Client: The target is a general stress protein from Chitinophagaceae, and the site is a patch of helices and loops where hydrophobic side chains lie among charged ones.

The target sequence: MNSWKRVEEIEDFYTLLENSATKPQIIFKDSTTCGISAHAKHRLKEGYGQLEGKVDFNYLDLLSFRPISNLIAKELKVTHQSPQIIVLKDKQVVYTSSHHAIDPAVIARHLS

The starting minibinder, 68 residues long: NKLEEIRDAIRLYRHLVRNARNLYLRALSALEAGDKERARDLAQDGRTFEGTARKKAAEVRRLILEAL

A model of the two together, with the target as the first chain:
Amino acid sequence: MNSWKRVEEIEDFYTLLENSATKPQIIFKDSTTCGISAHAKHRLKEGYGQLEGKVDFNYLDLLSFRPISNLIAKELKVTHQSPQIIVLKDKQVVYTSSHHAIDPAVIARHLS
Amino acid sequence: NKLEEIRDAIRLYRHLVRNARNLYLRALSALEAGDKERARDLAQDGRTFEGTARKKAAEVRRLILEAL
């Protein structure tokens, strides 16, 4: 968690999009008052070792930054879900999952 | 507590205004590149962030008045 970059401005999103040209990027949309989000976040932390070094992890607090979440959904043409992960490579969405399907092992398979 | 809630609301308000500004700057860059459709889209996004900022400012005012 502490190594996850926070997405708090639209510029953070455009920067991670550019960075996806050289290293895969994950956006995690978290609803901090939602039990499903808390469980998904826990799974991601537990399995972070499977992702470390292979991807940059970007965290978005939905309660605080919903307008940015809406912009991301519009720009990437991905229907918003909460919680949600989006995997980006070369400025393209290569994988998404949401709710109970969020699983670091599955995400890792889409990076290799 | 209430004072931290007010502080957080002010912080979010400032972020929303900054984001709207940056979207307008990106819209200008799109105009300079001749991409009128992109520029229009970005300007509309900027207006959306401004609208959200206006609502947050009203929330800040409401929270302050409730704390009196």

How do they meet?

Consultant: Every structure and binding outcome here is computed rather than measured. On the binder's first helix, L12 rests against the target's F65 and L16 against its P67, while N19, N22 and L23 gather around its I10. Binder R18 and R26 form salt bridges with target E9 and E11. On the second helix, F49 covers the target's I10, P67 and I68, while R38 pairs with its E75, and D41 and D45 with its K74. Each design is made from and compared with the best so far, the incumbent.

Client: Binder N19 lies against target E9 and I10 and hydrogen-bonds to the backbone of that isoleucine. Would N19H make the binder better?

Consultant: Probably not; it looks worse. The variant has no dependable predicted pose, but histidine's bulkier ring may be unable to reproduce the amide's hydrogen bond.

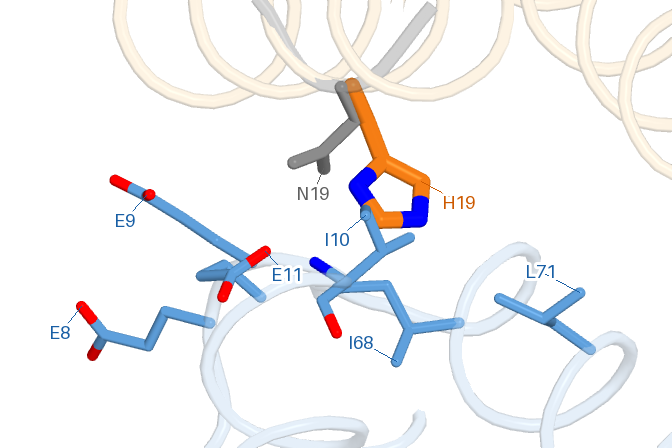
N19H laid onto the incumbent's pose near target E9 and I10, with the old side chain gray, the new one orange and target residues blue. Dashes in these pictures mark polar contacts in a single prediction; the description keeps to bonds found in a majority of the models.

Client: In the first helix, H15 grazes target E8, E9 and F65, and R18 lies along E9 in a salt bridge. What are H15E and R18Y together likely to do to binding?

Consultant: Likely diminish it. The new contacts are uncertain, and neither substitution can be blamed alone. Adding a negative charge and removing a positive one probably suits this acidic loop poorly.

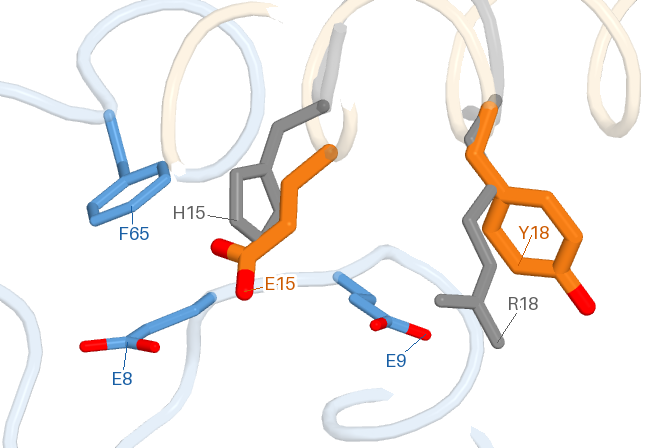
H15E and R18Y beside target E8, E9 and F65.

Client: If we swap in N19T, replacing the asparagine bonded to target I10, does the binder hold on any differently?

Consultant: Yes, it is predicted to lose some hold. Its placement is unclear, but threonine, though polar, may be too short to reach the target's backbone.

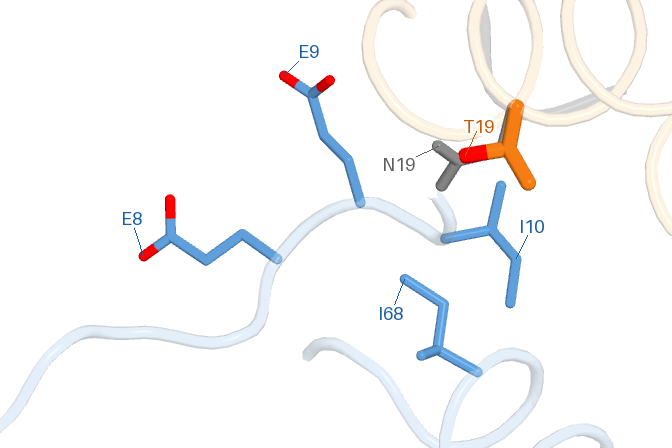
N19T with target E8, E9, I10 and I68.

Client: The binder's own I10, in the first helix, has no consistent contact with the target. Would I10L make the binder better?

Consultant: Probably not; it looks unchanged. Leucine finds no lasting partner either, which may be why. Binder H15 settles against target E9 and F65 without evident benefit, and the start remains the incumbent.

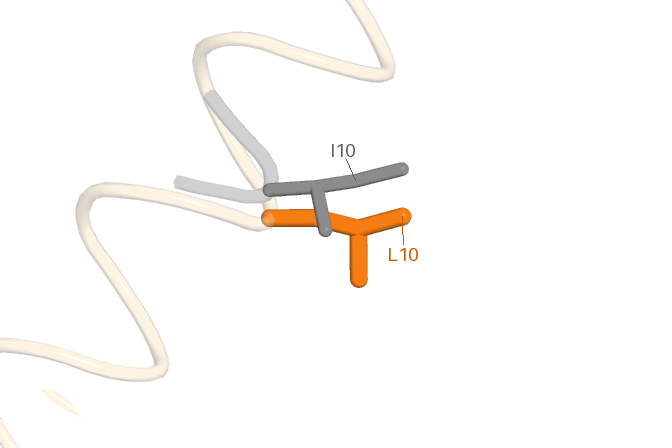
Binder I10L, with no target residue near enough to draw.

Client: F49, in the second helix, presses against target I10, P67 and I68. What's F49W likely to do to binding?

Consultant: Likely diminish it. No reliable arrangement emerges, though a reasonable inference is that this hydrophobic patch fits a phenyl ring and has too little room for tryptophan.

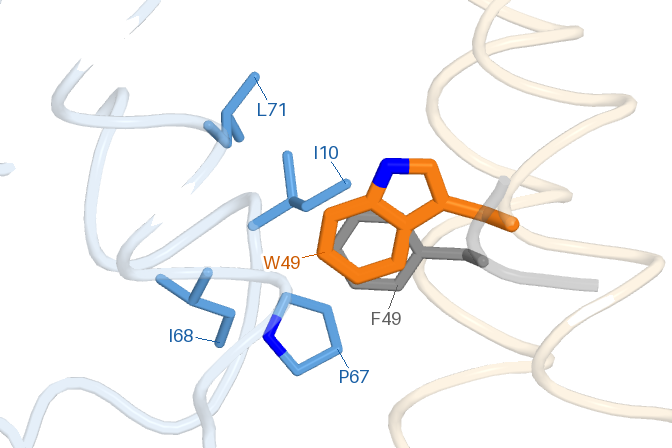
F49W among target I10, P67, I68 and L71.

Client: D41, on the same helix, forms a salt bridge with target K74. Does the D41Q variant hold on any differently?

Consultant: Not really; predicted binding is about as before. Glutamine only brushes K74, while binder H15 gains contact with target F65. The bridge seems dispensable, as solvent-exposed charge pairs often are.

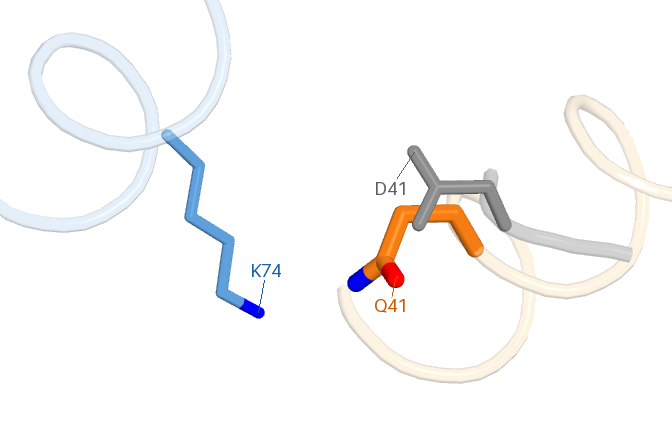
D41Q beside target K74.

Client: L23, in the first helix, leans on target I10. Would L23K make the binder better?

Consultant: Probably not; it looks worse. Where the lysine would sit is uncertain, but a long, charged side chain may pay a price for shedding water beside a hydrophobic surface.

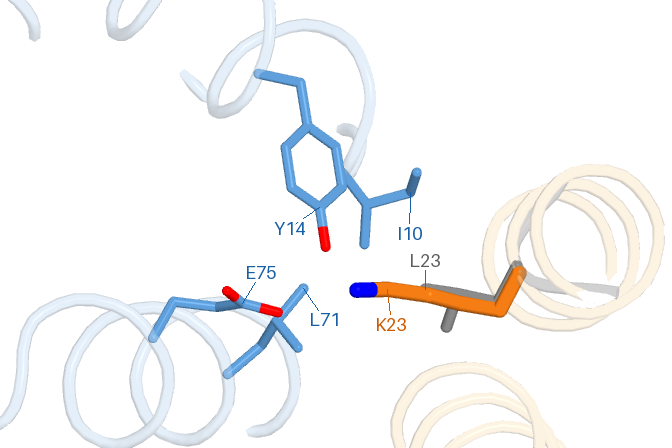
L23K laid onto the incumbent's pose near target I10, Y14, L71 and E75.

Client: L42, in the second helix, just reaches target Y14. What's L42I likely to do to binding?

Consultant: Likely nothing. The variant's pose is unresolved, but exchanging similar hydrophobic side chains at a marginal contact plausibly matters little.

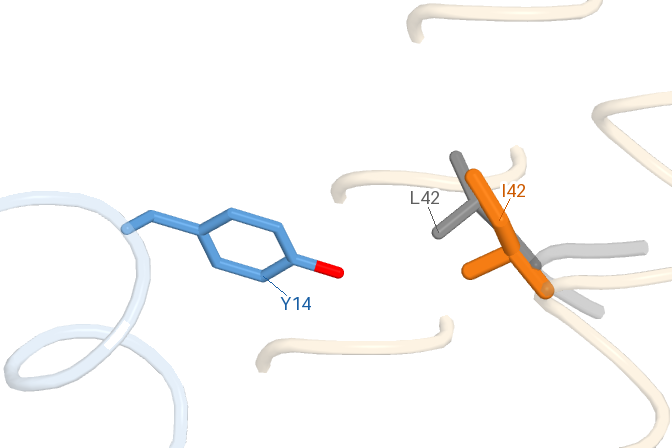
L42I near target Y14.

Client: If we swap in R18Q, replacing the arginine paired with target E9, does the binder's grip change?

Consultant: Yes, it is expected to loosen. The modelled contacts aren't dependable, but neutral glutamine cannot form a salt bridge, which suggests that this charge pair matters.

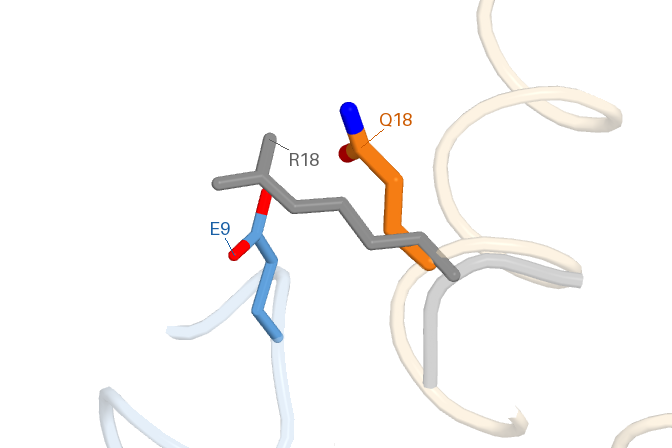
R18Q beside target E9.

Client: T52, in the second helix, rests on target P67. Would T52V make the binder better?

Consultant: Probably not; it looks unchanged, and its pose is in doubt. Valine replaces a hydroxyl with a methyl in nearly the same shape, which may make little difference in this design.

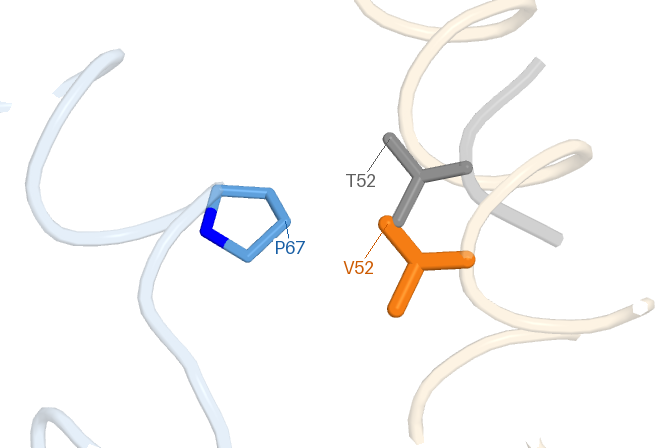
T52V beside target P67.

Client: Back at the binder's salt bridge to target E9, what's R18E likely to do to binding?

Consultant: Likely diminish it. There is no trustworthy pose to inspect, but glutamate would probably repel E9. Like tyrosine and glutamine, it also gives up arginine's positive charge.

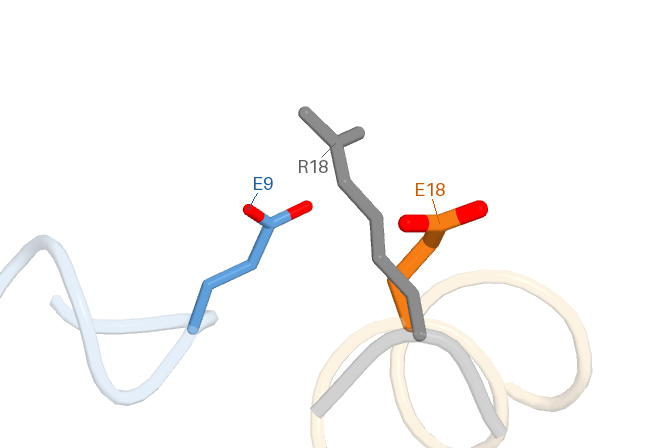
R18E beside target E9.

Client: And with N19I, at the binder position that contacts target E9 and bonds to I10, is the hold any different?

Consultant: Yes, the prediction is a weaker hold. The geometry is uncertain, but isoleucine's side chain cannot hydrogen-bond. With histidine and threonine also faring worse, the position seems to need asparagine's particular reach and amide. The start is still the incumbent.

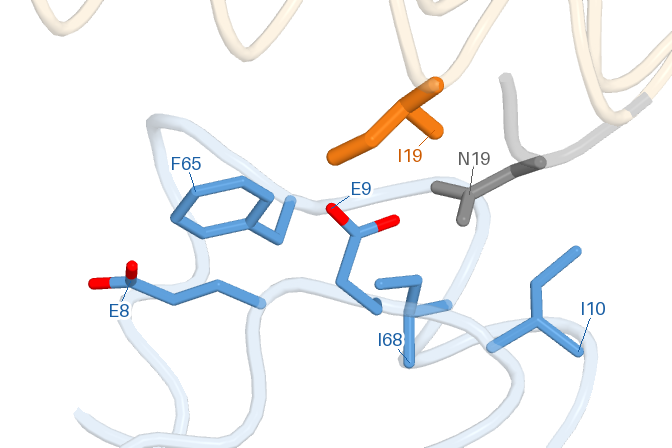
N19I near target E8, E9, I10 and F65.

Client: D45, in the second helix, touches target L71, forms a salt bridge with K74 and sits near the like-charged E75. Would D45F make the binder better?

Consultant: Probably, yes, and by a large margin. This design becomes the incumbent. F45 lies against target L71, K74 and E75. Elsewhere, binder H15 gains contact with target E9 and F65, binder N19 hydrogen-bonds to E9, and binder N22 leaves target I10. The ring probably buries L71 and the hydrocarbon stem of K74, and removing the acid should end the repulsion from E75. Together these appear to outweigh the lost salt bridge.

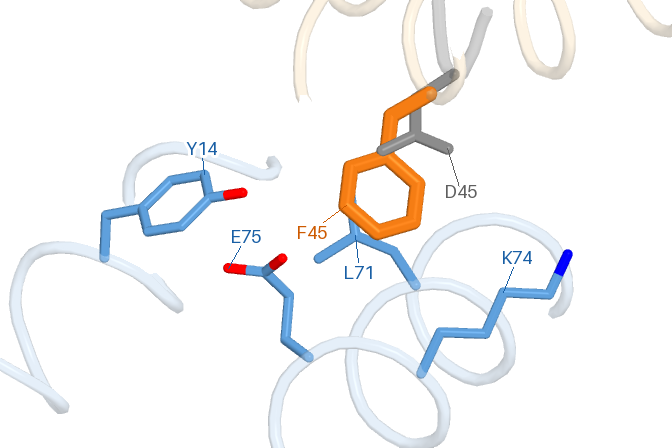
D45F with target Y14, L71, K74 and E75.

Client: Binder R18 pairs with target E9, and R38, on the second helix, with target E75. With F45 in place, what are R18K and R38M likely to do to binding?

Consultant: Likely diminish it greatly, leaving no clear pose. Methionine cannot keep the bridge to E75, and lysine, though positive, lacks arginine's reach and broad hydrogen-bonding tip. Either or both could be responsible.

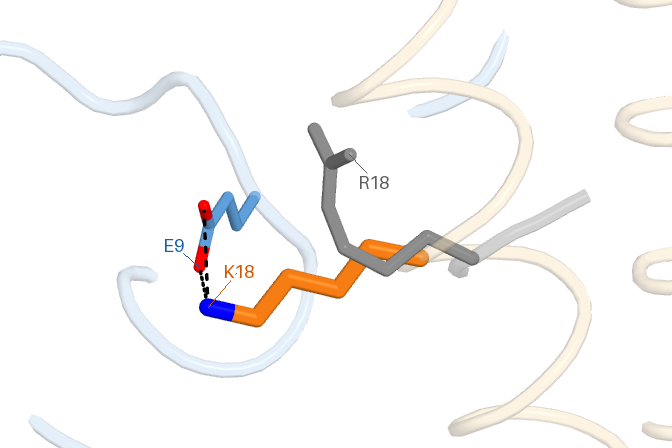
R18K beside target E9.

Client: In the incumbent's first helix, L16 contacts target P67, and L23 contacts target I10 and L71. If we swap in L16Q and L23S together, does the binder hold on any differently?

Consultant: Yes, it is predicted to hold on far better, and both join F45 in the new incumbent. Q16 only skims target S64 and F65, as S23 does target I10 and L71. The gains lie nearby: binder R11 forms a salt bridge with target E8, H15 hydrogen-bonds to that same glutamate, and L12 meets target F65. Meanwhile, binder N19 loses its hydrogen bond to target E9, F45 its contact with target E75, and F49 its contact with target L71.

Replacing the leucines may let the first helix settle closer to the acidic loop, though neither substitution can take the credit alone. Small, neutral serine could also fit at position 23 where long, charged lysine does not.

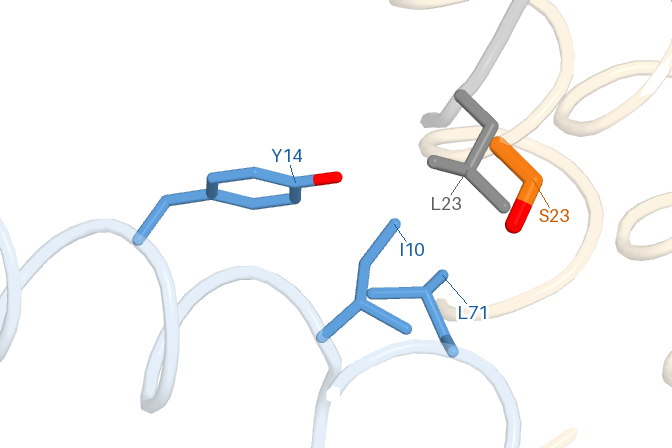
L23S near target I10, Y14 and L71.

Client: Binder T52 now only grazes target P67. Would T52V make this incumbent better?

Consultant: Probably, yes, and it is carried forward. Valine also touches P67 only lightly, while binder Q16 gains contact with target F65. The local contacts don't explain the gain. Since the same substitution looks neutral in the starting design, its effect seems to depend on the surrounding sequence.

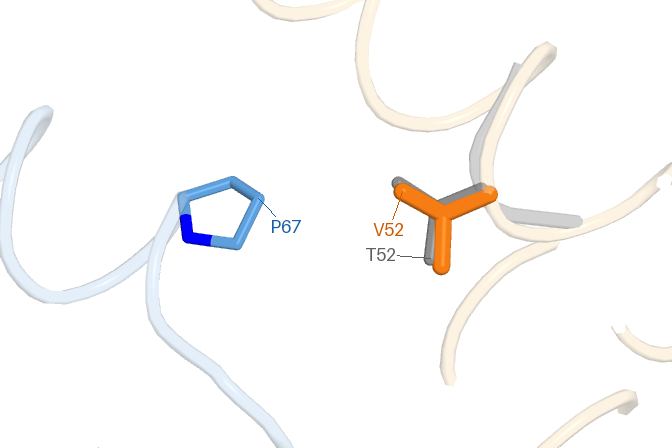
T52V near target P67.

Client: Binder F45 now lies against target N70, L71 and K74. What's F45L likely to do to binding?

Consultant: Likely nothing, so F45 stays. Leucine contacts target P67 and L71, binder R38 gains a hydrogen bond to target Y14, and binder N19 loses its packing against target I10. Both side chains cover L71, which suggests that hydrophobic bulk matters more here than an aromatic ring.

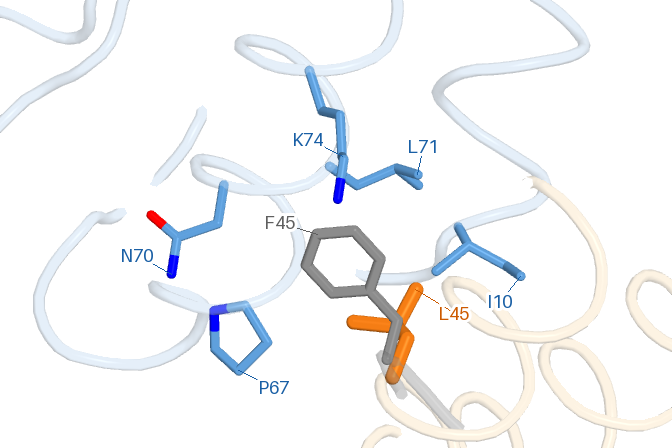
F45L with target P67, N70, L71 and K74.

Client: Which design comes out best overall?

Consultant: The one carrying L16Q, L23S, D45F and T52V. It is predicted to bind far better than the start, and its interface is modelled with confidence.

Its sequence: NKLEEIRDAIRLYRHQVRNARNSYLRALSALEAGDKERARDLAQFGRTFEGVARKKAAEVRRLILEAL

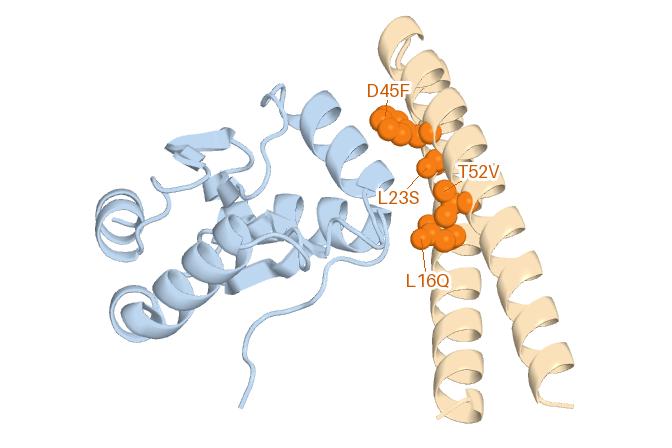
The whole final complex, with the target pale blue, the binder pale orange and the side chains that differ from the start as orange spheres.

Client: So what does this target want from a binder?

Consultant: The predictions favor a hydrophobic center on the second helix. That means phenylalanine at 49 over the target's I10, P67 and I68, and phenylalanine or leucine at 45 over its L71.

On the first helix, they favor positive charges and hydrogen-bond donors facing the target's acidic stretch. The best supported are R18, paired with target E9, and N19, which in the final design bonds to the backbone of target E8 and I10. Binder R11 and H15 also engage target E8, and R26 pairs with target E11, though none of these is varied alone. Glutamine at 16, which ends up bonded to the backbone of target S64, is favored together with serine at 23. Valine at 52 helps with that pair and F45 present.

The predictions argue against replacing N19, neutralizing or reversing the charge of R18, or changing R18 and R38 together. They also disfavor tryptophan at 49, lysine at 23, and aspartate at 45 beside the target's E75.